The target was a response regulator from an unclassified Bradyrhizobium, or possibly a single domain of that protein. The binder was an antibody Fv, with residues numbered sequentially along each chain.

Target sequence: MNEAIAVLVVDDDTSIQSIVEETLSDGGFSPTVASTGEEAAILLNANSYRAIVIDVAFGRDRVRGWSVARRARAFNPALPVIYITGGNADEWAVEGVPNSILLTKPFVPTQLVTVVSQLLNAGPGPIAPETAR

Starting Fv: VH: DVQLQESGPSLVKPSQTLSLTCSVTGDSISRQAWSWIRKFPGNRLEYMGYVLSARITYYNPSLKSRISITRDTSKNQYYLDLNSVTTEDTATYYCANNVINYWGQGTLVTVSA VL: DIVLTQSPATLSVTPGNSVSLSCRASQSVENFLHWYQQKSHESPRLLIKYASTLESGIPSRFRGRGRGTRFRLSINSVETEDFGMYFCQQFLELPLTFGGGTKLEIK

The two are predicted to dock like this:
């Protein structure tokens, strides 16, 4: 039985959706795309995901991207969360859920596969502090 | 206004570890991935890898067991360690941000006995 | 790895004339391609992002076009500060890869 790891992708840009979906599928994941925060909420209520990827600038209201991540973490406090942003990272520093990852645009599509894989292999909870040099 | 500056030795002996530091100003290194690239004599550019957070890294398979990229967010610095160097590792080393729209000034490292 | 092949290797031009540089990818990179300029003793500078979008602060005489496997960088009315190396770079997949470069030199 082949059980691919489910990943929720929240982004309303069809070109980004296509690349991310194809890249994650090629990396051995099972991506599901939600184009709105409402669709994401329905999917989160009905399914278990091992990671979530959120473009914070989707739609006309960025608040929905941040609230989708918080809702996903209410279901699973250790859920890996990866945000994608085209703007500066200042909002992420304030709005991002703890231990989340930020990828700034432009980003490498296959980088996303690598990041998701590493987060899942690190296990639940905070990533260990880096050793000072 | 993001600025990156490489520092470290300009001469390293074969079989030793090449260690470089990138100092970042104008942004917190916790806010994106940070890369190392090198340019060989003859103008060939090679992407070496990145560090994104505590233990989230990528290394070019061509360098796999020899390379380590780490960071220290309290110093706003990230580091390259390249083990077991040979004369073929002689290059100008650059730090850069994730998809490489800011570059450091570069530092030439010569590997020679 | 995705191989990027740039041509010509060297391009000699008199200032005021226009030039076009080629970058070919071994497989489609869609529009995930950047162009860089590197002058002697300087670090590379981003010129064009996503194959065709001019980076802020770059003169409008630079133009990128292409998608998939074939890309071109055009410089309309070359100026003396434009001489140097030009590299394409794909960012569709890791490892990131660069073309071998085109040297733009004065004729």
């Amino acid at each position: 039985m082949n059980e691919a790891i489910a990943v929720l992708v929240v982004d309303d840009d069809t070109s980004i959706q296509s690349i991310v979906e194809e890249t994650l599928s090629d990396g051995g994941f099972s991506p599901t795309v939600a184009s709105t925060g409402e669709e994401a909420a329905i999917l989160l209520n009905a399914n278990s995901y091992r990671a979530i990827v959120i473009d914070v600038a989707f739609g006309r209201d960025r608040v929905r991207g941040w609230s989708v991540a918080r809702r996903a973490r209410a279901f699973n406090p250790a859920l890996p969360v990866i945000y994608i942003t085209g703007g500066n990272a200042d909002e992420w520093a304030v709005e991002g859920v703890p231990n989340s990852i930020l990828l700034t645009k432009p980003f490498v599509p296959t980088q996303l596969v690598t990041v998701v894989s590493q987060l899942l292999n690190a296990g639940p909870g905070p990533i260990a502090p880096e050793t000072a040099r | 206004d993001v600025q990156l500056q490489e520092s470290g030795p300009s001469l390293v002996k074969p079989s030793q570890t090449l260690s470089l530091t990138c100092s970042v100003t104008g942004d917190s290194i916790s806010r994106q991935a940070w890369s190392w690239i090198r340019k060989f004599p003859g103008n060939r550019l090679e992407y070496m890898g990145y560090v994104l957070s505590a233990r989230i890294t990528y290394y070019n398979p061509s360098l796999k067991s020899r390379i380590s990229i780490t960071r220290d967010t309290s110093k706003n610095q990230y580091y390259l360690d390249l083990n077991s160097v040979t004369t073929e590792d002689t290059a100008t080393y650059y730090c850069a941000n994730n998809v490489i729209n800011y570059w450091g000034q570069g530092t030439l490292v010569t590997v020679s006995a | 790895d995705i191989v990027l092949t740039q041509s010509p290797a060297t391009l000699s031009v008199t200032p005021g004339n226009s030039v076009s540089l080629s970058c070919r990818a071994s497989q489609s990179v869609e529009n995930f391609l950047h162009w860089y300029q590197q002058k002697s003793h300087e670090s590379p500078r981003l010129l064009i992002k996503y194959a065709s979008t001019l980076e802020s602060g770059i003169p409008s005489r630079f133009r990128g076009r292409g998608r998939g496997t074939r890309f071109r960088l055009s410089i309309n009315s070359v100026e003396t500060e434009d001489f140097g190396m030009y590299f394409c770079q794909q960012f569709l997949e890791l490892p990131l890869t660069f073309g071998g470069g085109t040297k733009l030199e004065i004729k």

The site took in a target strand (I101 to T104), the following loop (K105 to V108) and the helix beyond it (P109 to L119), along with neighboring helices and the C-terminal tail. All structures and binding outcomes described here were computed, and none was measured. The starting Fv served as the first lead, and each design was made from the current lead and compared with it.

The first design, light-chain N31F, was predicted to bind about as well as the starting Fv and was not kept. Neither the asparagine nor the phenylalanine made a stable contact with the target from this CDR-L1 position, so the added ring apparently had nothing to rest against. Elsewhere, heavy-chain I56 lost its packing with target I101.

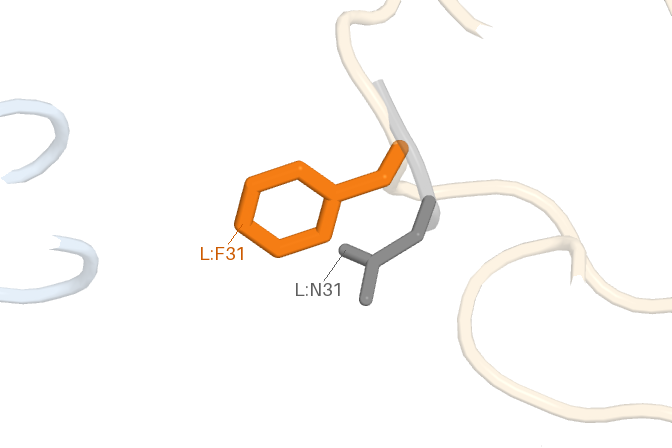
Light-chain N31F, with no target residue near enough to draw; close-ups show the old side chain in gray, the new one in orange and target residues in blue. Dashes in these pictures mark polar contacts in a single prediction; the text goes by what most predictions agree on, which may be fewer bonds.

Heavy-chain A54K left predicted affinity essentially unchanged and was set aside. In CDR-H2, the backbone of A54 had hydrogen-bonded to target E130. The lysine only grazed that glutamate, forming no salt bridge despite its opposite charge, and heavy-chain R71 stopped packing against it. New contacts from heavy-chain Q32 to target T104 and from heavy-chain I56 to target V115 may have offset these losses.

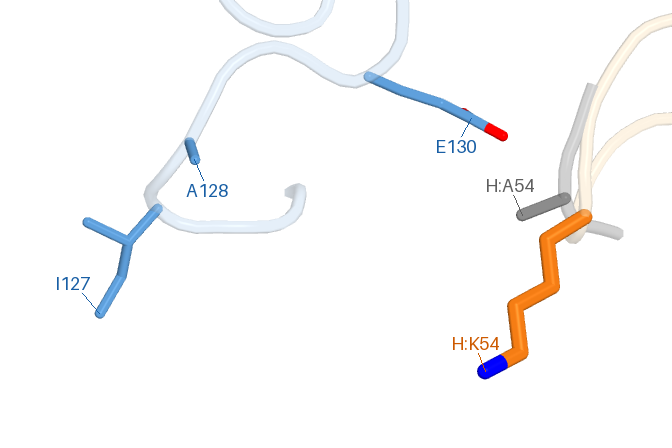
Heavy-chain A54K beside target I127, A128 and E130.

With light-chain E30Y, the design performed much like the current lead in silico, and the lead stood. The CDR-L1 glutamate had sat close to the like charge of target E22, whereas the tyrosine hydrogen-bonded to it. This looked like a favorable exchange, but heavy-chain I56 again lost target I101, and no net benefit emerged.

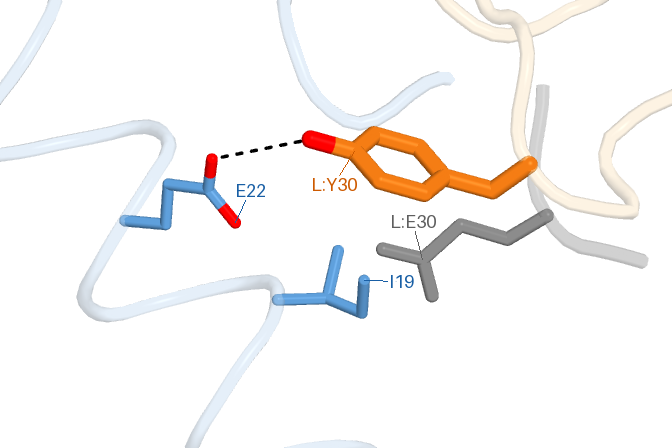
Light-chain E30Y with target I19 and E22.

The heavy-chain I56M design was predicted to bind far worse and was dropped. From CDR-H2, the isoleucine had nestled against target I101, Q118 and L119. The variant could not be placed reliably on the target, so its contacts were unknown. Methionine is also hydrophobic, but it is unbranched and more flexible, which suggested that this patch depended on shape as well as on nonpolar character.

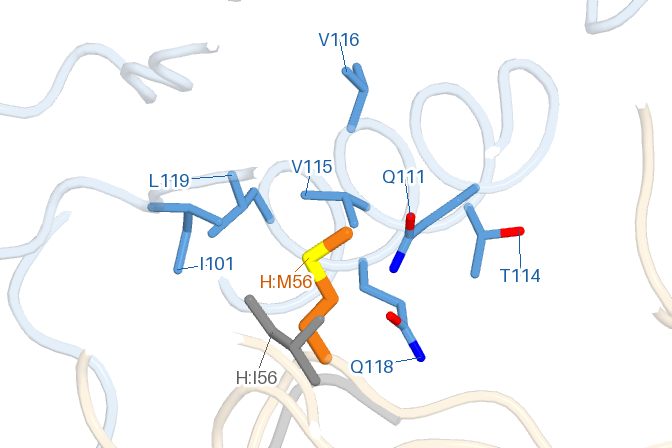
Heavy-chain I56M, overlaid on the lead's pose, near target I101, V115, Q118 and L119.

Heavy-chain S30Y/A54Q/Y58G/N98R greatly underperformed the current lead in silico and was discarded. Of the original residues, S30 had brushed target W92, A54 had made its backbone hydrogen bond to target E130, Y58 had no lasting contact, and N98 in CDR-H3 had hydrogen-bonded to target Q111. No dependable complex was obtained. A long, charged arginine might have crowded the center of the interface, but the loss could not be assigned to any one replacement.

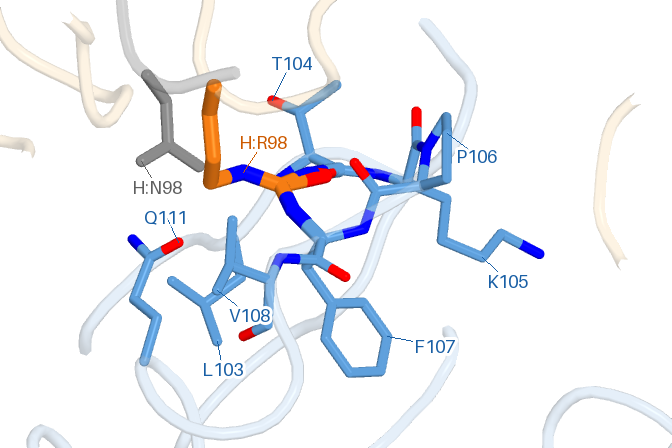
Heavy-chain N98R with the target segment L103 to V108 and target Q111.

For light-chain F32S, predicted affinity was far lower, and the lead was retained. The CDR-L1 phenylalanine had lain against target I19 and P109, linking two nonpolar parts of the site. A small, polar serine could hardly cover the same surface, a likely reason why the variant found no convincing binding arrangement.

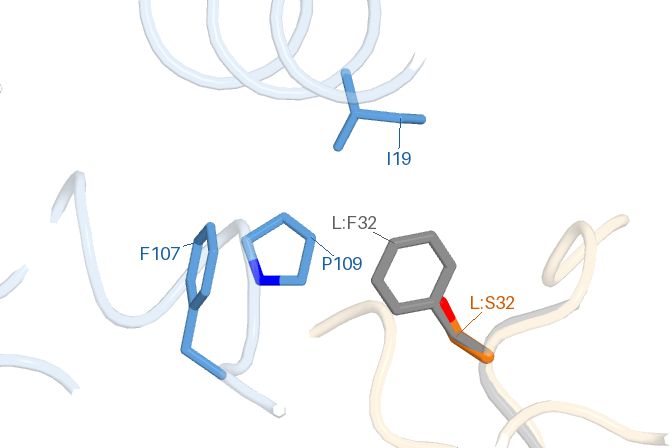
Light-chain F32S, superimposed on the lead's pose, with target I19, F107 and P109.

Light-chain L96F was also predicted to bind much worse and went no further. The CDR-L3 leucine had packed against target V108, while the variant's position on the target was uncertain. Because phenylalanine preserved the hydrophobic character, its larger, rigid ring was the probable difficulty.

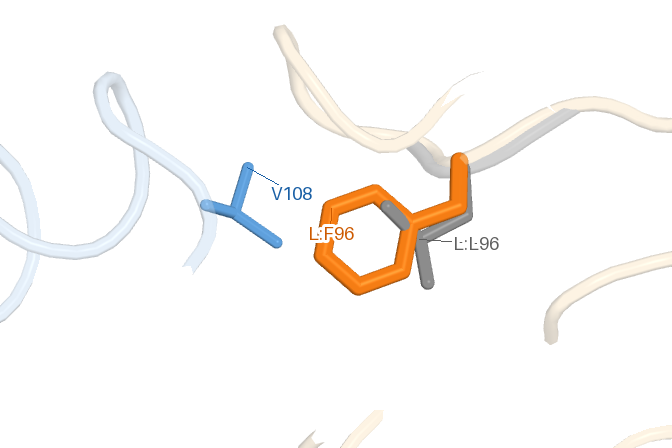
Light-chain L96F, placed on the lead's pose, next to target V108.

A design combining heavy-chain Q32R/R55Y with light-chain F91I/L94W had much lower predicted affinity and was not pursued. The two heavy-chain residues had touched the target only lightly, Q32 at T104 and R55 at Q118, I127 and A128. The light-chain pair was more engaged: F91 had packed on target P106, and L94 had contacted target V108 and Q111 while its backbone hydrogen-bonded to target T110. Reshaping these CDR-L3 contacts could have spoiled the fit, but with no reliable structure and all four replacements made together, the cause remained open.

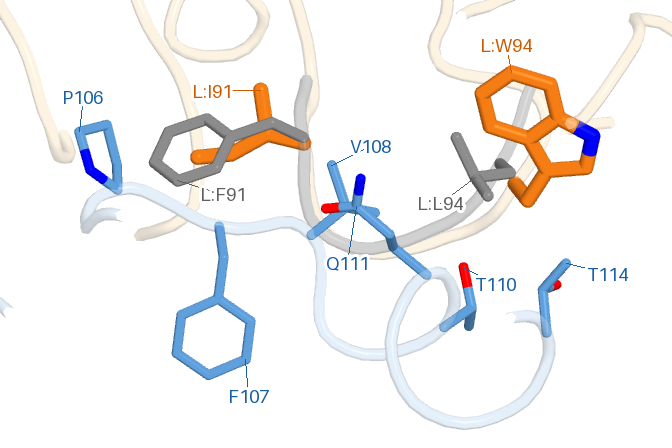
Light-chain L94W/F91I, overlaid on the lead's pose, with target P106, V108, T110 and Q111.

Light-chain E93S outperformed the starting Fv in silico and became the current lead. The CDR-L3 glutamate had packed against target T110 without a salt bridge, and the serine made only glancing contact with target V108 and T110. The contacts alone did not explain the gain. One possibility was that removing an unpaired charge lowered the cost of shedding water at the interface.

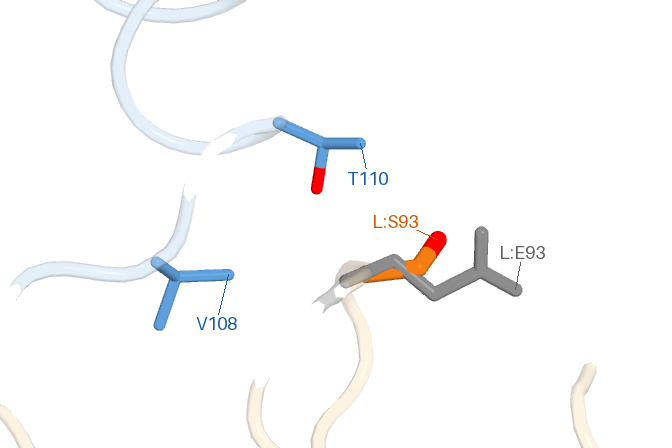
Light-chain E93S beside target V108 and T110.

On that background, heavy-chain Q32G/A33T together with light-chain E30Y/N31F was predicted to bind better, and all four replacements were carried forward. In CDR-H1, Q32 had been packing on target T104, whereas G32 formed a backbone-to-backbone hydrogen bond with target L102, perhaps because glycine let the loop approach the strand. Heavy-chain T33 hydrogen-bonded to target Q111, which the alanine had scarcely reached. Heavy-chain N98 exchanged its own bond to Q111 for one to the backbone of target T104, and heavy-chain R31 and L52 gained packing on target L102 and L103, respectively.

In the light chain, Y30 packed on target I19, which the glutamate had only skimmed, and hydrogen-bonded to target E22. F31 covered target S15, I16 and I19, where the asparagine had made no steady contact, while L92 lost its packing with target I19. Neither light-chain replacement had helped alone in the starting Fv, so any contribution they made here probably depended on context. No single replacement could be credited.

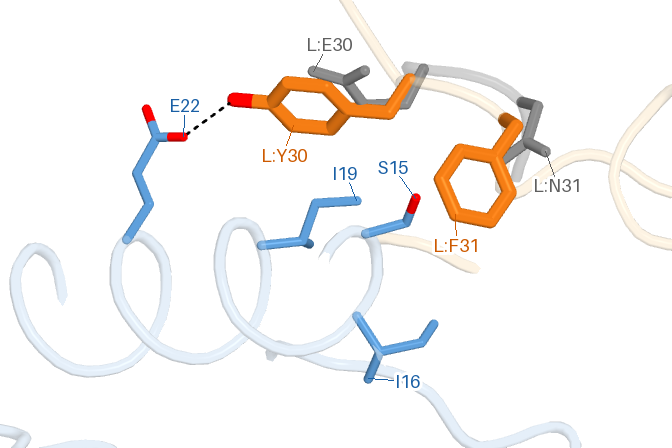
Light-chain E30Y/N31F with target S15, I16, I19 and E22.

Predicted affinity was far lower with heavy-chain L52D, which was rejected. The CDR-H2 leucine had packed against target L103, but the aspartate made only marginal contact with target Q111 and V115. Heavy-chain R31 and G32 lost their hold on target L102, and heavy-chain I56 lost target L119. New contacts from heavy-chain S53 to the target L102 backbone and from heavy-chain A54 to target I101 did not compensate. A charge facing this nonpolar surface probably unsettled the neighboring loops.

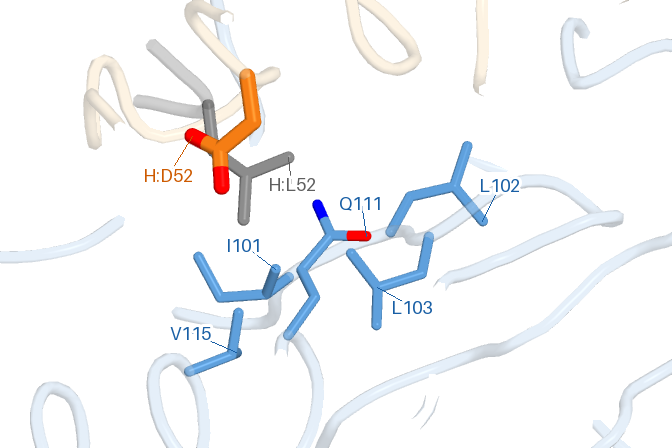
Heavy-chain L52D among target I101, L102, L103, Q111 and V115.

The heavy-chain R31Y design was predicted to bind better and took over as the current lead. The CDR-H1 arginine had packed on target A89, W92 and L102 and formed a salt bridge with target D90. Tyrosine kept the same packing partners and gave up the salt bridge. An aromatic ring seemingly suited this nonpolar patch better, and a salt bridge near solvent often contributes little.

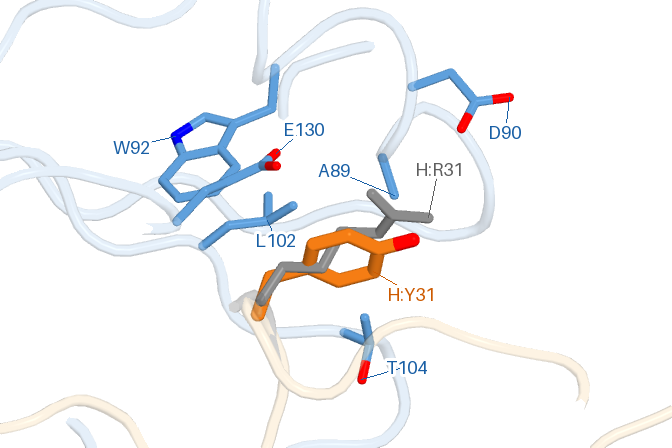
Heavy-chain R31Y with target A89, D90, W92 and L102.

Light-chain L94Q underperformed the current lead in silico and was not adopted. The glutamine retained the backbone hydrogen bond to target T110 and the contact with target Q111, and it added a hydrogen bond to target T114, but it lost the leucine's packing on target V108. Heavy-chain L52 and I56 also gained contacts with target V115 and I101, respectively. Covering V108 appeared to be worth more than these additions.

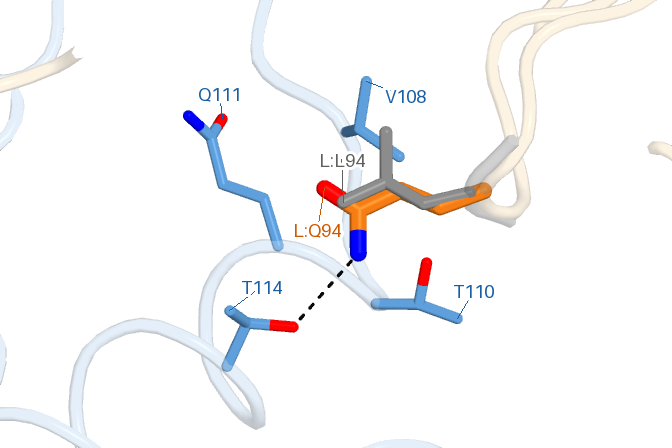
Light-chain L94Q near target V108, T110, Q111 and T114.

Light-chain L92F made no appreciable difference to predicted affinity, so the leucine stayed. Both residues packed on target P109 and formed a backbone-to-backbone hydrogen bond with target T110. Heavy-chain L52 picked up target V115, but the larger ring found no new partner of its own.

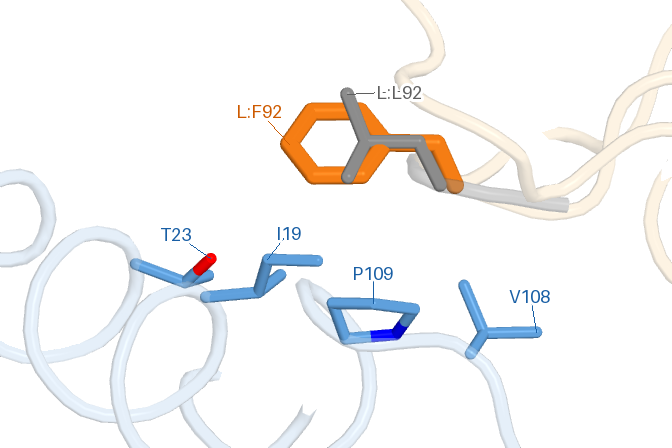
Light-chain L92F with target I19, T23, V108 and P109.

The best design overall carried heavy-chain R31Y/Q32G/A33T and light-chain E30Y/N31F/E93S. It was predicted to bind far better than the starting Fv, and its interface was modelled with confidence.

Final Fv: VH: DVQLQESGPSLVKPSQTLSLTCSVTGDSISYGTWSWIRKFPGNRLEYMGYVLSARITYYNPSLKSRISITRDTSKNQYYLDLNSVTTEDTATYYCANNVINYWGQGTLVTVSA VL: DIVLTQSPATLSVTPGNSVSLSCRASQSVYFFLHWYQQKSHESPRLLIKYASTLESGIPSRFRGRGRGTRFRLSINSVETEDFGMYFCQQFLSLPLTFGGGTKLEIK

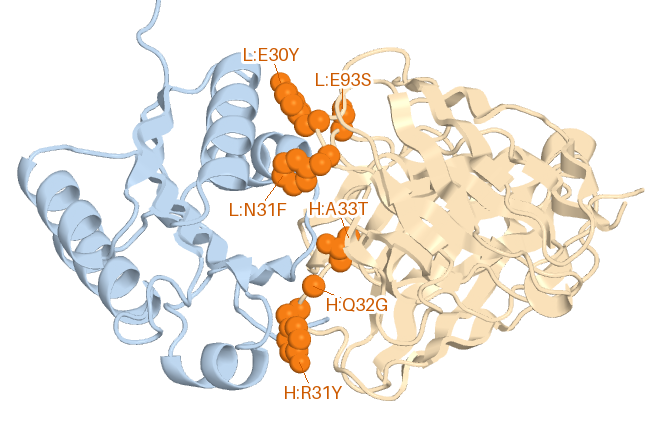
The final complex, with the target in pale blue, the binder in pale orange and side chains that differ from the start as orange spheres.

For this target, the predictions favored closely fitted nonpolar side chains around P106 to P109, supplied by heavy-chain V99 and light-chain F32, Y50, F91, L92, L94 and L96. Within that group, light-chain position 32 preferred its aromatic ring to serine, positions 94 and 96 did best with leucine, and position 92 accepted leucine or phenylalanine. Heavy-chain L52 and I56 provided branched aliphatic cover from target I101 and L103 across to L119, while heavy-chain Y31 suited the patch around target W92. The favored design also had a small, neutral residue at light-chain 93 and, as a jointly introduced set, aromatics at light-chain 30 and 31 over target I19 with heavy-chain G32 and T33 hydrogen-bonding to target L102 and Q111.

The predictions argued against a negative charge at heavy-chain 52, methionine at heavy-chain 56, phenylalanine at light-chain 96, and trading nonpolar packing for polar side chains at light-chain 32 or 94. An added hydrogen bond or an existing salt bridge was a poorer guide to predicted affinity than a good fit to the target's hydrophobic surface.